Interface mutants of an antibody Fv against a bacterial HTH LytTR-type domain-containing protein

A loop arginine, paired with two acidic side chains of the starting antibody, marks the modelled site on the target, a bacterial HTH LytTR-type domain-containing protein. All structures and binding effects described here are computed, not measured.

Target sequence: MKLTVEEHPGLPDIEVDIRCPSIDRRVEAIVAAANAAERRLLGANEQGTFILEPAQVLYAESVDGRSFLYGRDRVLESPLRLYELEAELAGSEFVRASKSLLVNFDAVRGLRPYPNARIELILENGEHLIASRQYAPAIKRKIGL

Starting Fv: VH: QVQLQESGPGLVKPSETLSLTCTVSGFSVGGADFHWVRQAPGKGLEWLGVIEAGGNTEYNTPFTSRLTISVDTSKNQFSLKLSSVTAADTAVYYCARSKERAFEHWGQGTLVTVSS VL: EIVLTQSPDFQSVTPKEKVTITCRASQSILYFLHWYQQKPDQSPKLLIKHASTLQSGIPSRFSGSGSGTDFTLTINSLEAEDAATYYCQQSFNYPYTFGQGTKLEIK

In silico complex, binder last:
């Protein structure tokens, strides 16, 4: 696969052209990643409703059926359930870490073993999250272990 | 296309258990949140409870001791059991699926009459 | 639990007129308020999600507004087929609750 990126200041937006002998699973994966890059999330707090990019979210947490998007400077409630957020962010750097956690791996600075086959995730903001045993294999695959 | 269909007996005797099933097509029952809502004749809508993706349940306060919602993934169904019914439980019962916490899909409803 | 109070309970309306239905929550529910239409012997149909988002296939004469505690459903030019009962519903917290309903009839 040959990949070329050219900068054209006059373009109004990103153009993605895929030239392939046939549409296969690799082509479909590239299309999914391009669609994920255009994604917007909706979140709210007492001050209002906000549109955010997935990159502004360090992790999402489900508490009592409500989904919270944790950013660098604020916490917003999403209308999406955690499983809906996971589906919306498919093909991105977000990985399910537990029944209640969806973590942006672009925000992870480090990982450490944690008792009972769990993984401690250390985020860029200094927060520590625990990935459960059930989800540890998916996290190891994400980082190439 | 997501479709929901309620089924079960239309007549239940007082003090017995009302048992209904919702058959889901076009979507996996284990992958979404599914609700029961009822409507007594001439009255408004009343939320009964939910079975969430992953199996957790929440019930409306008056029903916590009498209501059980469960899922059968092999049949792609979820069900309602309401014990110790009285005439006050006579209603049309709807199953529903929520998306983004709103009820986007509804079954057609089934009337259950509680009478001796 | 969160109580939703609709107003009016009933309204008889001339075709082509503007109709406004209100829903007041007993506490702030942010924008987690939805509107449903129910015709006789039919299941409810979602019209408006999250206070103001019109659902696919719903005529543009329907609109929703509001946040916090006060919400409004508007029908800008009533059609005969809009004769129905309208419910608001909150999904901010369990238990989910409905307003008591507003019945619209055509004169």
């Amino acid at each position: 696969m040959k990949l070329t990126v050219e900068e054209h200041p006059g373009l109004p937006d990103i153009e993605v052209d895929i030239r392939c002998p046939s549409i296969d699973r690799r082509v479909e994966a590239i299309v999914a990643a391009a669609n994920a890059a255009e994604r917007r999330l909706l979140g709210a707090n007492e001050q209002g409703t906000f549109i955010l990019e997935p990159a502004q979210v360090l992790y999402a947490e489900s508490v009592d059926g409500r989904s919270f998007l944790y950013g660098r400077d604020r916490v917003l409630e999403s209308p999406l359930r955690l499983y809906e957020l996971e589906a919306e962010l498919a093909g991105s750097e977000f990985v399910r870490a537990s029944k209640s956690l969806l973590v942006n791996f672009d925000a992870v600075r480090g990982l450490r073993p944690y008792p009972n086959a769990r993984i401690e995730l250390i985020l860029e903001n200094g927060e520590h999250l625990i990935a459960s045993r059930q989800y540890a294999p998916a996290i190891k695959r994400k980082i190439g272990l | 296309q997501v479709q929901l269909q309620e089924s079960g007996p239309g007549l239940v005797k007082p003090s017995e258990t009302l048992s209904l099933t919702c058959t889901v097509s076009g979507f996996s029952v284990g992958g979404a949140d599914f609700h029961w809502v009822r409507q007594a004749p001439g009255k408004g809508l009343e939320w009964l409870g939910v079975i969430e993706a992953g199996g957790n349940t929440e019930y409306n306060t008056p029903f916590t001791s009498r209501l059980t919602i469960s899922v059968d993934t092999s049949k792609n169904q979820f069900s309602l059991k309401l014990s110790s019914v009285t005439a006050a439980d006579t209603a049309v019962y709807y199953c529903a699926r929520s998306k983004e916490r709103a009820f986007e899909h509804w079954g057609q409803g089934t009337l259950v009459t509680v009478s001796s | 639990e969160i109580v939703l109070t609709q107003s009016p309970d009933f309204q008889s309306v001339t075709p082509k007129e503007k109709v406004t239905i209100t829903c007041r929550a007993s506490q702030s529910i942010l924008y987690f308020l939805h509107w449903y239409q129910q015709k006789p012997d039919q299941s409810p149909k979602l019209l408006i999600k999250h206070a103001s988002t019109l659902q696919s296939g719903i005529p543009s004469r329907f609109s929703g507004s509001g946040s916090g505690t006060d919400f409004t459903l508007t029908i800008n030019s009533l059609e005969a087929e809009d004769a129905a009962t309208y419910y608001c519903q909150q999904s901010f917290n369990y238990p989910y609750t409905f307003g008591q309903g507003t019945k619209l009839e055509i004169k």

HC and LC denote the antibody's heavy and light chains, and residues with neither label belong to the target. Numbering is sequential along each chain. Each mutant is built on and compared with the baseline, the best design up to that point.

In the starting complex, the arginine, target Arg81, forms salt bridges with HC Asp33 and HC Glu52. Nearby, HC Asp33 and HC Ala53 rest against helical Tyr83, while CDR-H3 reaches Glu77, Pro79, Leu80, Arg81 and Glu84. The light chain covers Leu42, Ala44 to Glu46 and Glu77 to Pro79 with CDR-L1, and meets Arg66 with CDR-L3.

Mutation of HC Asn56 to Asp modifies CDR-H2, and predicted affinity for the target falls sharply. The asparagine makes no lasting contact with the target, and aspartate adds a negative charge with little change in size. The mutant cannot be placed reliably on the target, so no contact explains the loss. The starting design remains the baseline.

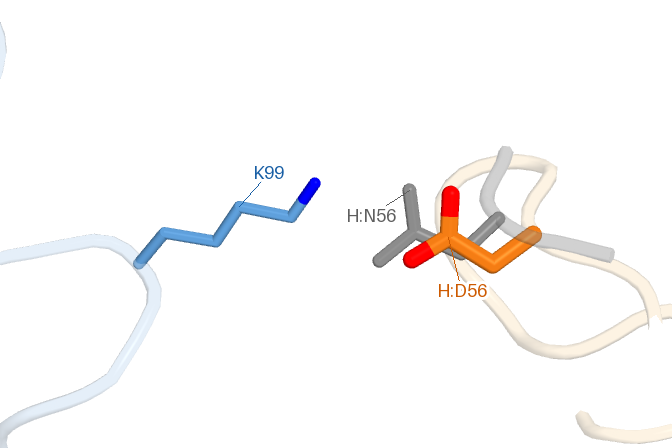
HC Asn56 to Asp is shown with target Lys99, with the old side chain in gray, the new one in orange and the target residue in blue. Throughout, dashed lines are the polar contacts of just the one model drawn; a bond that most other predictions lack is treated as absent in the text.

For HC Ser98 to Trp with HC Glu100 to Val, both in CDR-H3, the prediction is that binding deteriorates greatly. In the baseline, HC Ser98 only grazes target Tyr83 and Glu84, whereas HC Glu100 lies against Leu80 and makes a backbone hydrogen bond to Glu84. The mutant's binding mode is uncertain. A bulky indole may crowd the helix, or a branched valine may distort the loop, but the two effects cannot be separated. Neither mutation is kept.

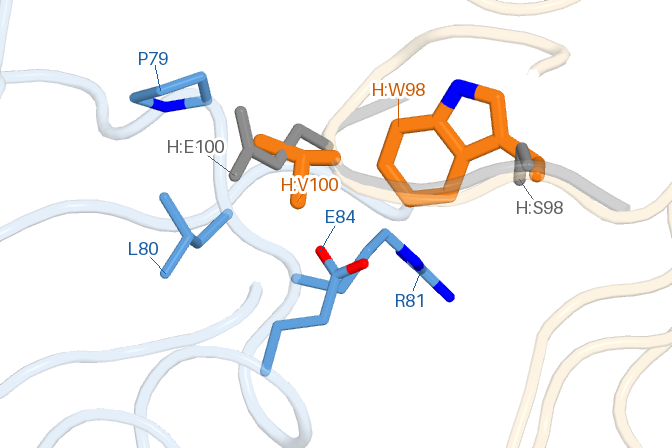
HC Glu100 to Val and HC Ser98 to Trp are overlaid on the baseline pose, with target Pro79, Leu80, Arg81 and Glu84.

Modelling of HC Ala53 to Pro against the target places it above the baseline. Both residues pack against target Tyr83 from CDR-H2. With proline present, HC Asp33 gains a further hydrogen bond to Tyr83, while HC Glu52 loses its packing against Arg81 but keeps the salt bridge. Proline offers more nonpolar surface and restricts the backbone, which may settle the heavy chain around the tyrosine. This mutant becomes the baseline.

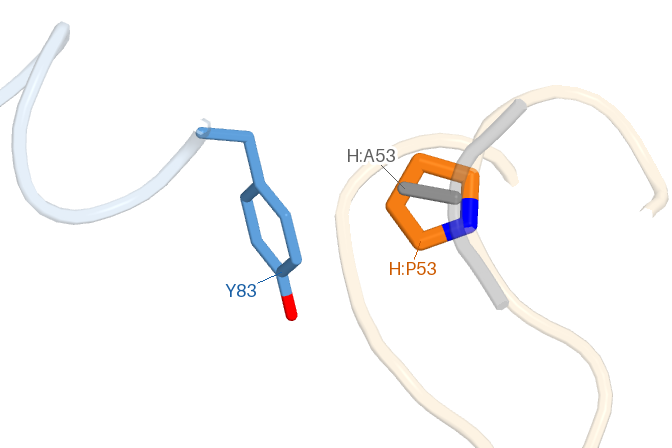
HC Ala53 to Pro is shown with target Tyr83.

Should LC Phe32 be mutated to Leu, recognition of the target is expected to continue essentially unaltered. The CDR-L1 phenylalanine spans target Glu77, Ser78 and Pro79, of which leucine retains only Pro79. However, LC Leu30 now reaches Glu77, LC Tyr31 meets Pro79, and HC Arg101 hydrogen-bonds to the Gly65 backbone. These contacts may compensate for the smaller hydrophobic side chain. With no clear gain, phenylalanine stays.

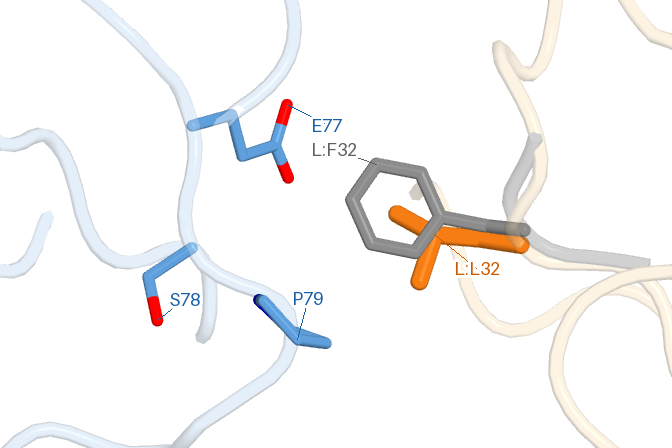
LC Phe32 to Leu is shown with target Glu77, Ser78 and Pro79.

The binder is next modified through HC Asn56 to Asp together with LC Phe92 to Ser, and its predicted affinity rises substantially. HC Asp56 forms a salt bridge with target Lys99, where asparagine had no stable partner. In CDR-L3, packing of the phenyl ring against target Arg66 gives way to a backbone hydrogen bond from LC Ser92. LC Asn93 loses its hydrogen bond to Arg66, but HC Arg101 no longer sits close to that residue's like charge.

An added ion pair and reduced repulsion could both contribute. Yet the same aspartate fared poorly alone in the starting design, so its effect appears to depend on HC Pro53, LC Ser92 or both, and the serine is not tested alone. Both mutations are carried into the new baseline.

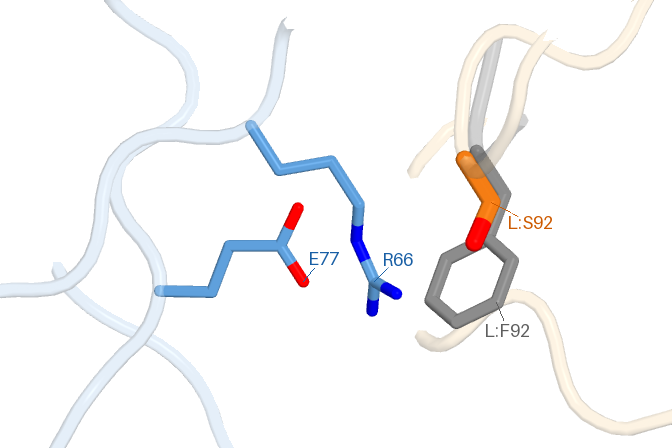
LC Phe92 to Ser is shown with target Arg66 and Glu77.

The result for HC Arg101 to Ser with LC Phe32 to Tyr is a severe deterioration in computed binding. In the baseline, the CDR-H3 arginine forms a salt bridge with target Glu77 and lies against Arg81, while LC Phe32 covers Glu77 to Pro79. No dependable arrangement emerges for the mutant. Serine lacks the charge and reach to replace the ion pair, which is a plausible cause, although the added tyrosine hydroxyl may also matter. The baseline is unchanged.

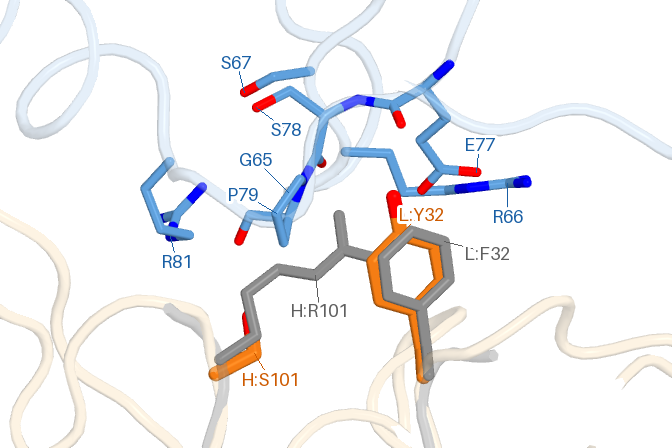
HC Arg101 to Ser and LC Phe32 to Tyr are overlaid on the baseline pose, with target Gly65, Arg66, Ser67, Glu77, Ser78, Pro79 and Arg81.

Computational assessment of HC Ala32 to Leu places it below the baseline. This CDR-H1 position only brushes target Tyr83 with either side chain, so the contacts do not account for the decline. The extra bulk may be awkward for the loop that carries HC Asp33. Alanine is retained.

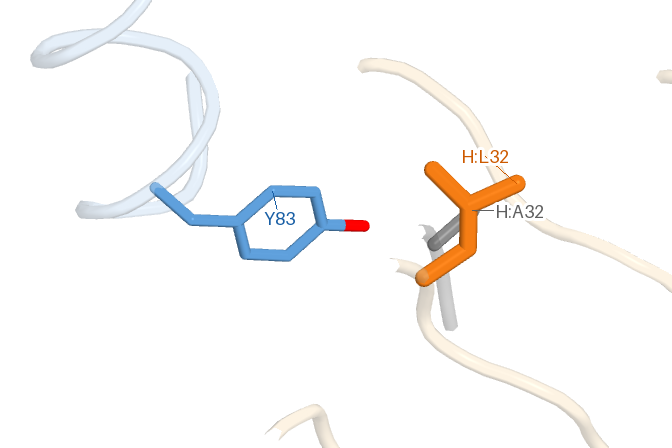
HC Ala32 to Leu is shown with target Tyr83.

If HC Pro53 to Tyr is combined with LC Phe32 to Asp, recognition is predicted to deteriorate markedly. The original residues rest on target Tyr83 and on Glu77 to Pro79, respectively, but the mutant docks differently. HC Tyr53 lies against target Ser98 and Lys99 and hydrogen-bonds to the backbone of target Ser100, while LC Asp32 pairs with Arg112. A large ring may not fit beside Tyr83, and a carboxylate would probably be unwelcome near Glu77, so either could prompt the shift. Both mutations are set aside.

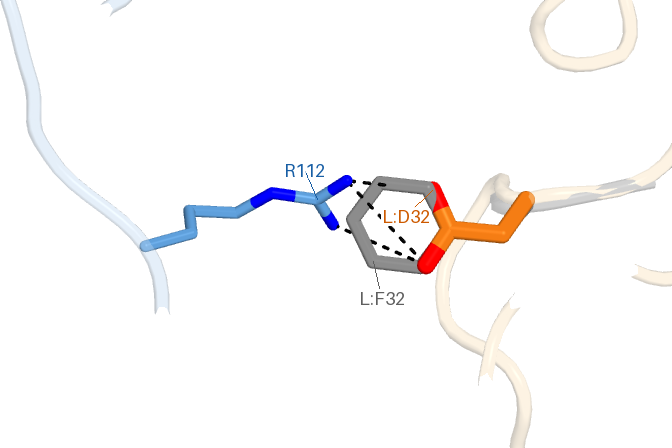
LC Phe32 to Asp is shown with target Arg112, with the baseline binder overlaid on the new pose.

With the binder altered through HC Arg101 to Tyr, modelled affinity drops steeply. Tyrosine keeps the contact with target Arg81, adds Pro79 and Leu80, and hydrogen-bonds to the backbones of Gly65 and Ser67. LC Tyr31 also gains packing against Thr49 and Pro79 and a hydrogen bond to the Glu77 backbone. The salt bridge to Glu77, however, is gone. Charge pairing therefore seems to be worth more here than a broader set of neutral contacts, and arginine stays.

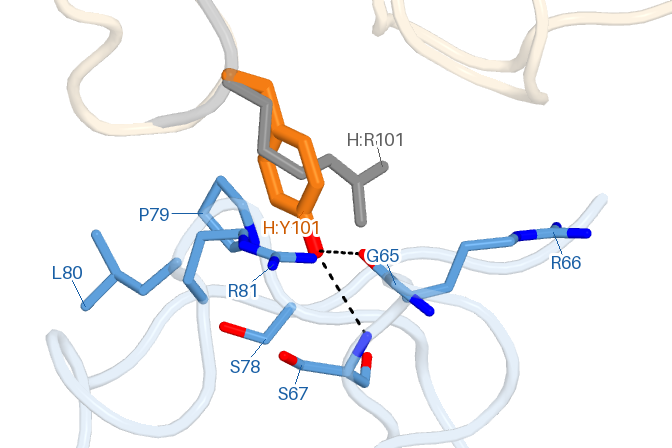
HC Arg101 to Tyr is shown with target Gly65, Arg66, Ser67, Ser78, Pro79, Leu80 and Arg81.

For HC Glu100 to Ala with LC Ser92 to Tyr, the finding is that predicted binding weakens considerably. Alanine preserves the backbone hydrogen bond to target Glu84 but contacts Pro79 in place of Leu80. The tyrosine packs against Arg66 and hydrogen-bonds to it, replacing the serine's backbone bond, and LC Asn93 regains its own bond to Arg66. The cost may lie in uncovering Leu80 or in returning an aromatic ring to LC position 92, but the contacts do not settle which. The pair is not adopted.

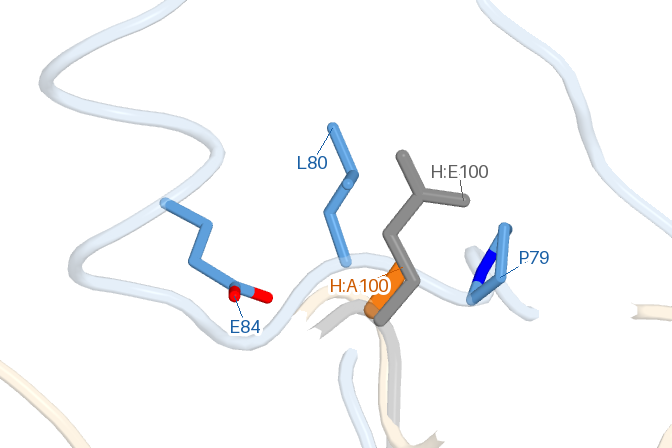
HC Glu100 to Ala is shown with target Pro79, Leu80 and Glu84.

Modelling of LC Leu30 to Tyr ranks it far below the baseline. The CDR-L1 leucine fits against target Ala44, Asn45 and Glu46, where a strand runs into a loop, whereas tyrosine holds only Asn45. The long, flat ring apparently follows this surface less well than a branched aliphatic group. Leucine is kept.

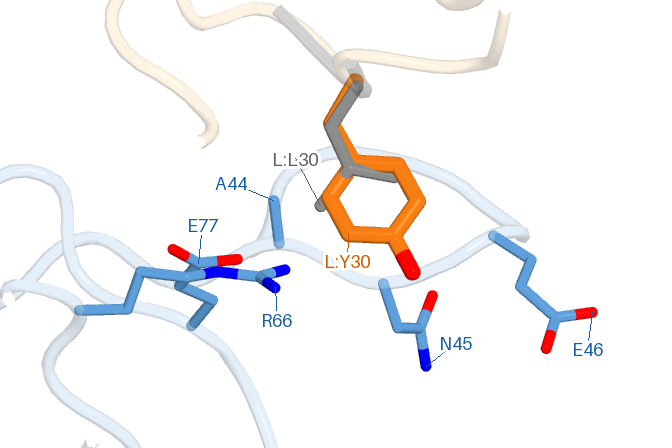
LC Leu30 to Tyr is shown with target Ala44, Asn45, Glu46, Arg66 and Glu77.

Should LC Phe32 be mutated to Ala, recognition is expected to suffer badly. Packing across target Glu77, Ser78 and Pro79 disappears, and alanine makes no persistent contact. HC Arg101 gains a hydrogen bond to the Pro79 backbone but again approaches the positive charge of Arg66. Given that leucine was tolerated in an earlier baseline, the position seems to need enough hydrophobic bulk to reach Pro79, though not necessarily a ring. The baseline stands.

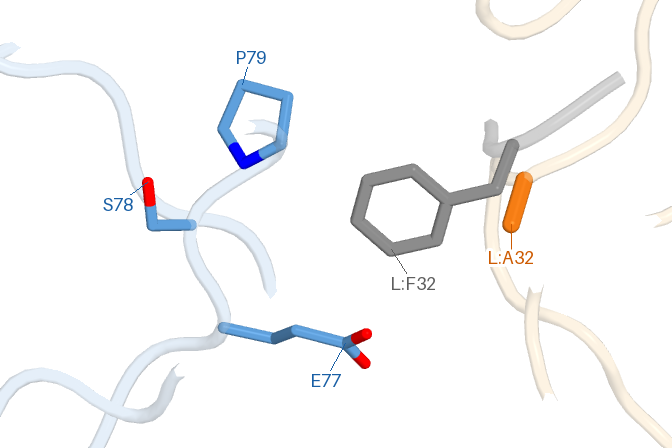
LC Phe32 to Ala is shown with target Glu77, Ser78 and Pro79.

When the binder is modified through HC Lys99 to Glu and LC Leu30 to Gly, its computed affinity falls a long way. In the baseline, this CDR-H3 lysine has only marginal contact with target Glu84. The mutant adopts another orientation, in which HC Glu99 forms a salt bridge with Arg66 and rests against Phe68. LC Gly30 holds nothing in place of the leucine's contacts with Ala44 to Glu46. Charge reversal, lost packing or both may displace the antibody, and neither mutation is carried forward.

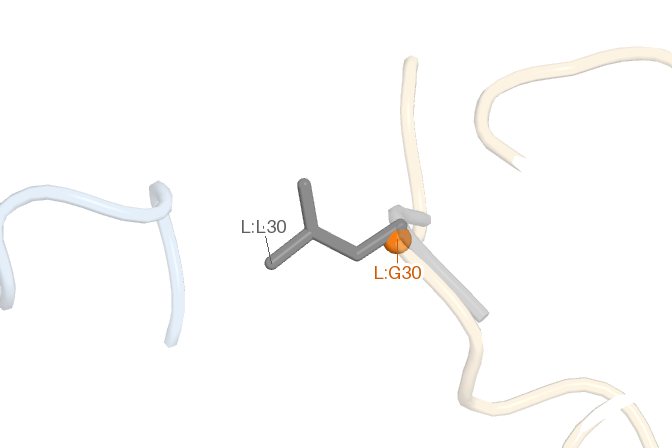
LC Leu30 to Gly is shown with the baseline binder overlaid on the new pose and no target residue near enough to draw.

The prediction for HC Lys99 to His with LC Phe32 to Tyr is much poorer binding. Histidine, like lysine, only skims target Glu84. The tyrosine packs against Glu77 and Pro79 and hydrogen-bonds to the backbones of Glu77 and Ser78. Meanwhile, LC Leu30 loses Ala44 and Asn45, and HC Arg101 comes near the like charge of Arg66. Satisfying the hydroxyl may disturb the neighboring contacts, but both mutants bearing this tyrosine carry a second mutation, so its role remains uncertain. The baseline is retained.

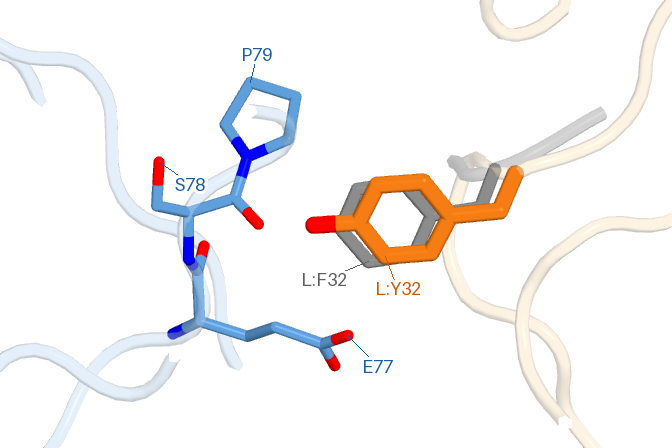
LC Phe32 to Tyr is shown with target Glu77, Ser78 and Pro79.

Evaluation of HC Asp33 to Leu with LC Asn93 to Ser puts predicted binding far below the baseline. The CDR-H1 aspartate forms a salt bridge with target Arg81 and engages Tyr83 through packing and hydrogen bonds, while the CDR-L3 asparagine rests against Arg66. The mutant has no well-defined position on the target. Leucine cannot reproduce the carboxylate's polar interactions, a likely source of the loss, although a contribution from the serine cannot be excluded. Neither mutation is kept.

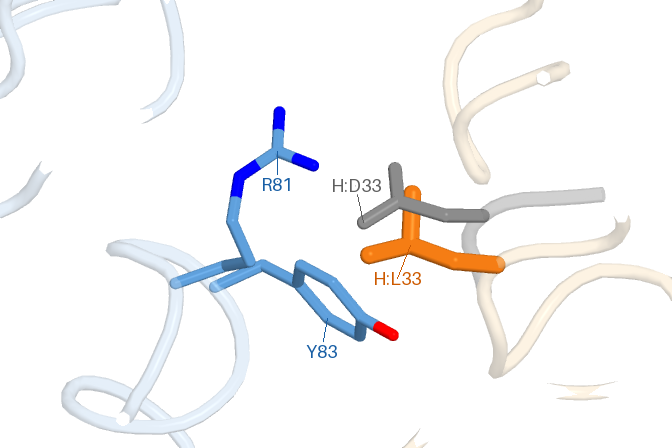
HC Asp33 to Leu is shown with target Arg81 and Tyr83.

The highest-ranked design of the series carries HC Ala53 to Pro, HC Asn56 to Asp and LC Phe92 to Ser. Its interface is modelled with confidence, and its predicted binding is far better than that of the starting Fv.

Final Fv: VH: QVQLQESGPGLVKPSETLSLTCTVSGFSVGGADFHWVRQAPGKGLEWLGVIEPGGDTEYNTPFTSRLTISVDTSKNQFSLKLSSVTAADTAVYYCARSKERAFEHWGQGTLVTVSS VL: EIVLTQSPDFQSVTPKEKVTITCRASQSILYFLHWYQQKPDQSPKLLIKHASTLQSGIPSRFSGSGSGTDFTLTINSLEAEDAATYYCQQSSNYPYTFGQGTKLEIK

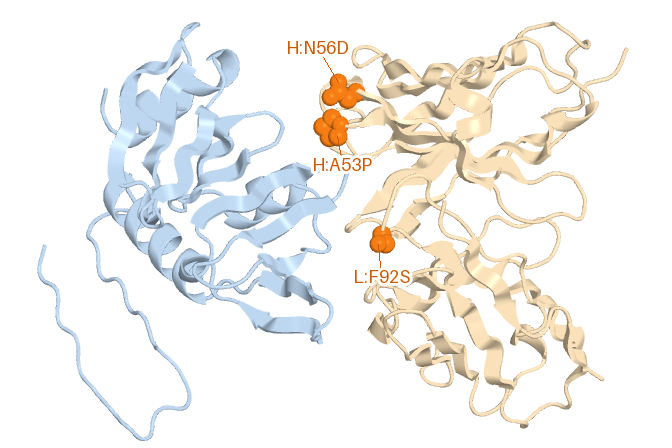
The whole final complex is shown with the target in pale blue, the binder in pale orange and the side chains that differ from the start as orange spheres.

Against this target, the predictions favor complementary charges on the heavy chain: acidic residues at HC positions 33 and 52 for target Arg81, and arginine at HC position 101 for Glu77. Aspartate at HC position 56 can pair with target Lys99, but is favored only in the design that also has HC Pro53 and LC Ser92. Around these charges, the preferred design places proline at HC position 53 against Tyr83, keeps HC Glu100 against Leu80, and meets Arg66 with a small serine at LC position 92.

On CDR-L1, the predictions favor well-fitted hydrophobic side chains, with leucine at LC position 30 for target Ala44 to Glu46 and phenylalanine, or possibly leucine, at LC position 32 for Pro79. They argue against stripping these side chains away, enlarging HC Ala32 or LC Leu30, bringing positive charge close to Arg66, and trading the Glu77 salt bridge for additional neutral contacts.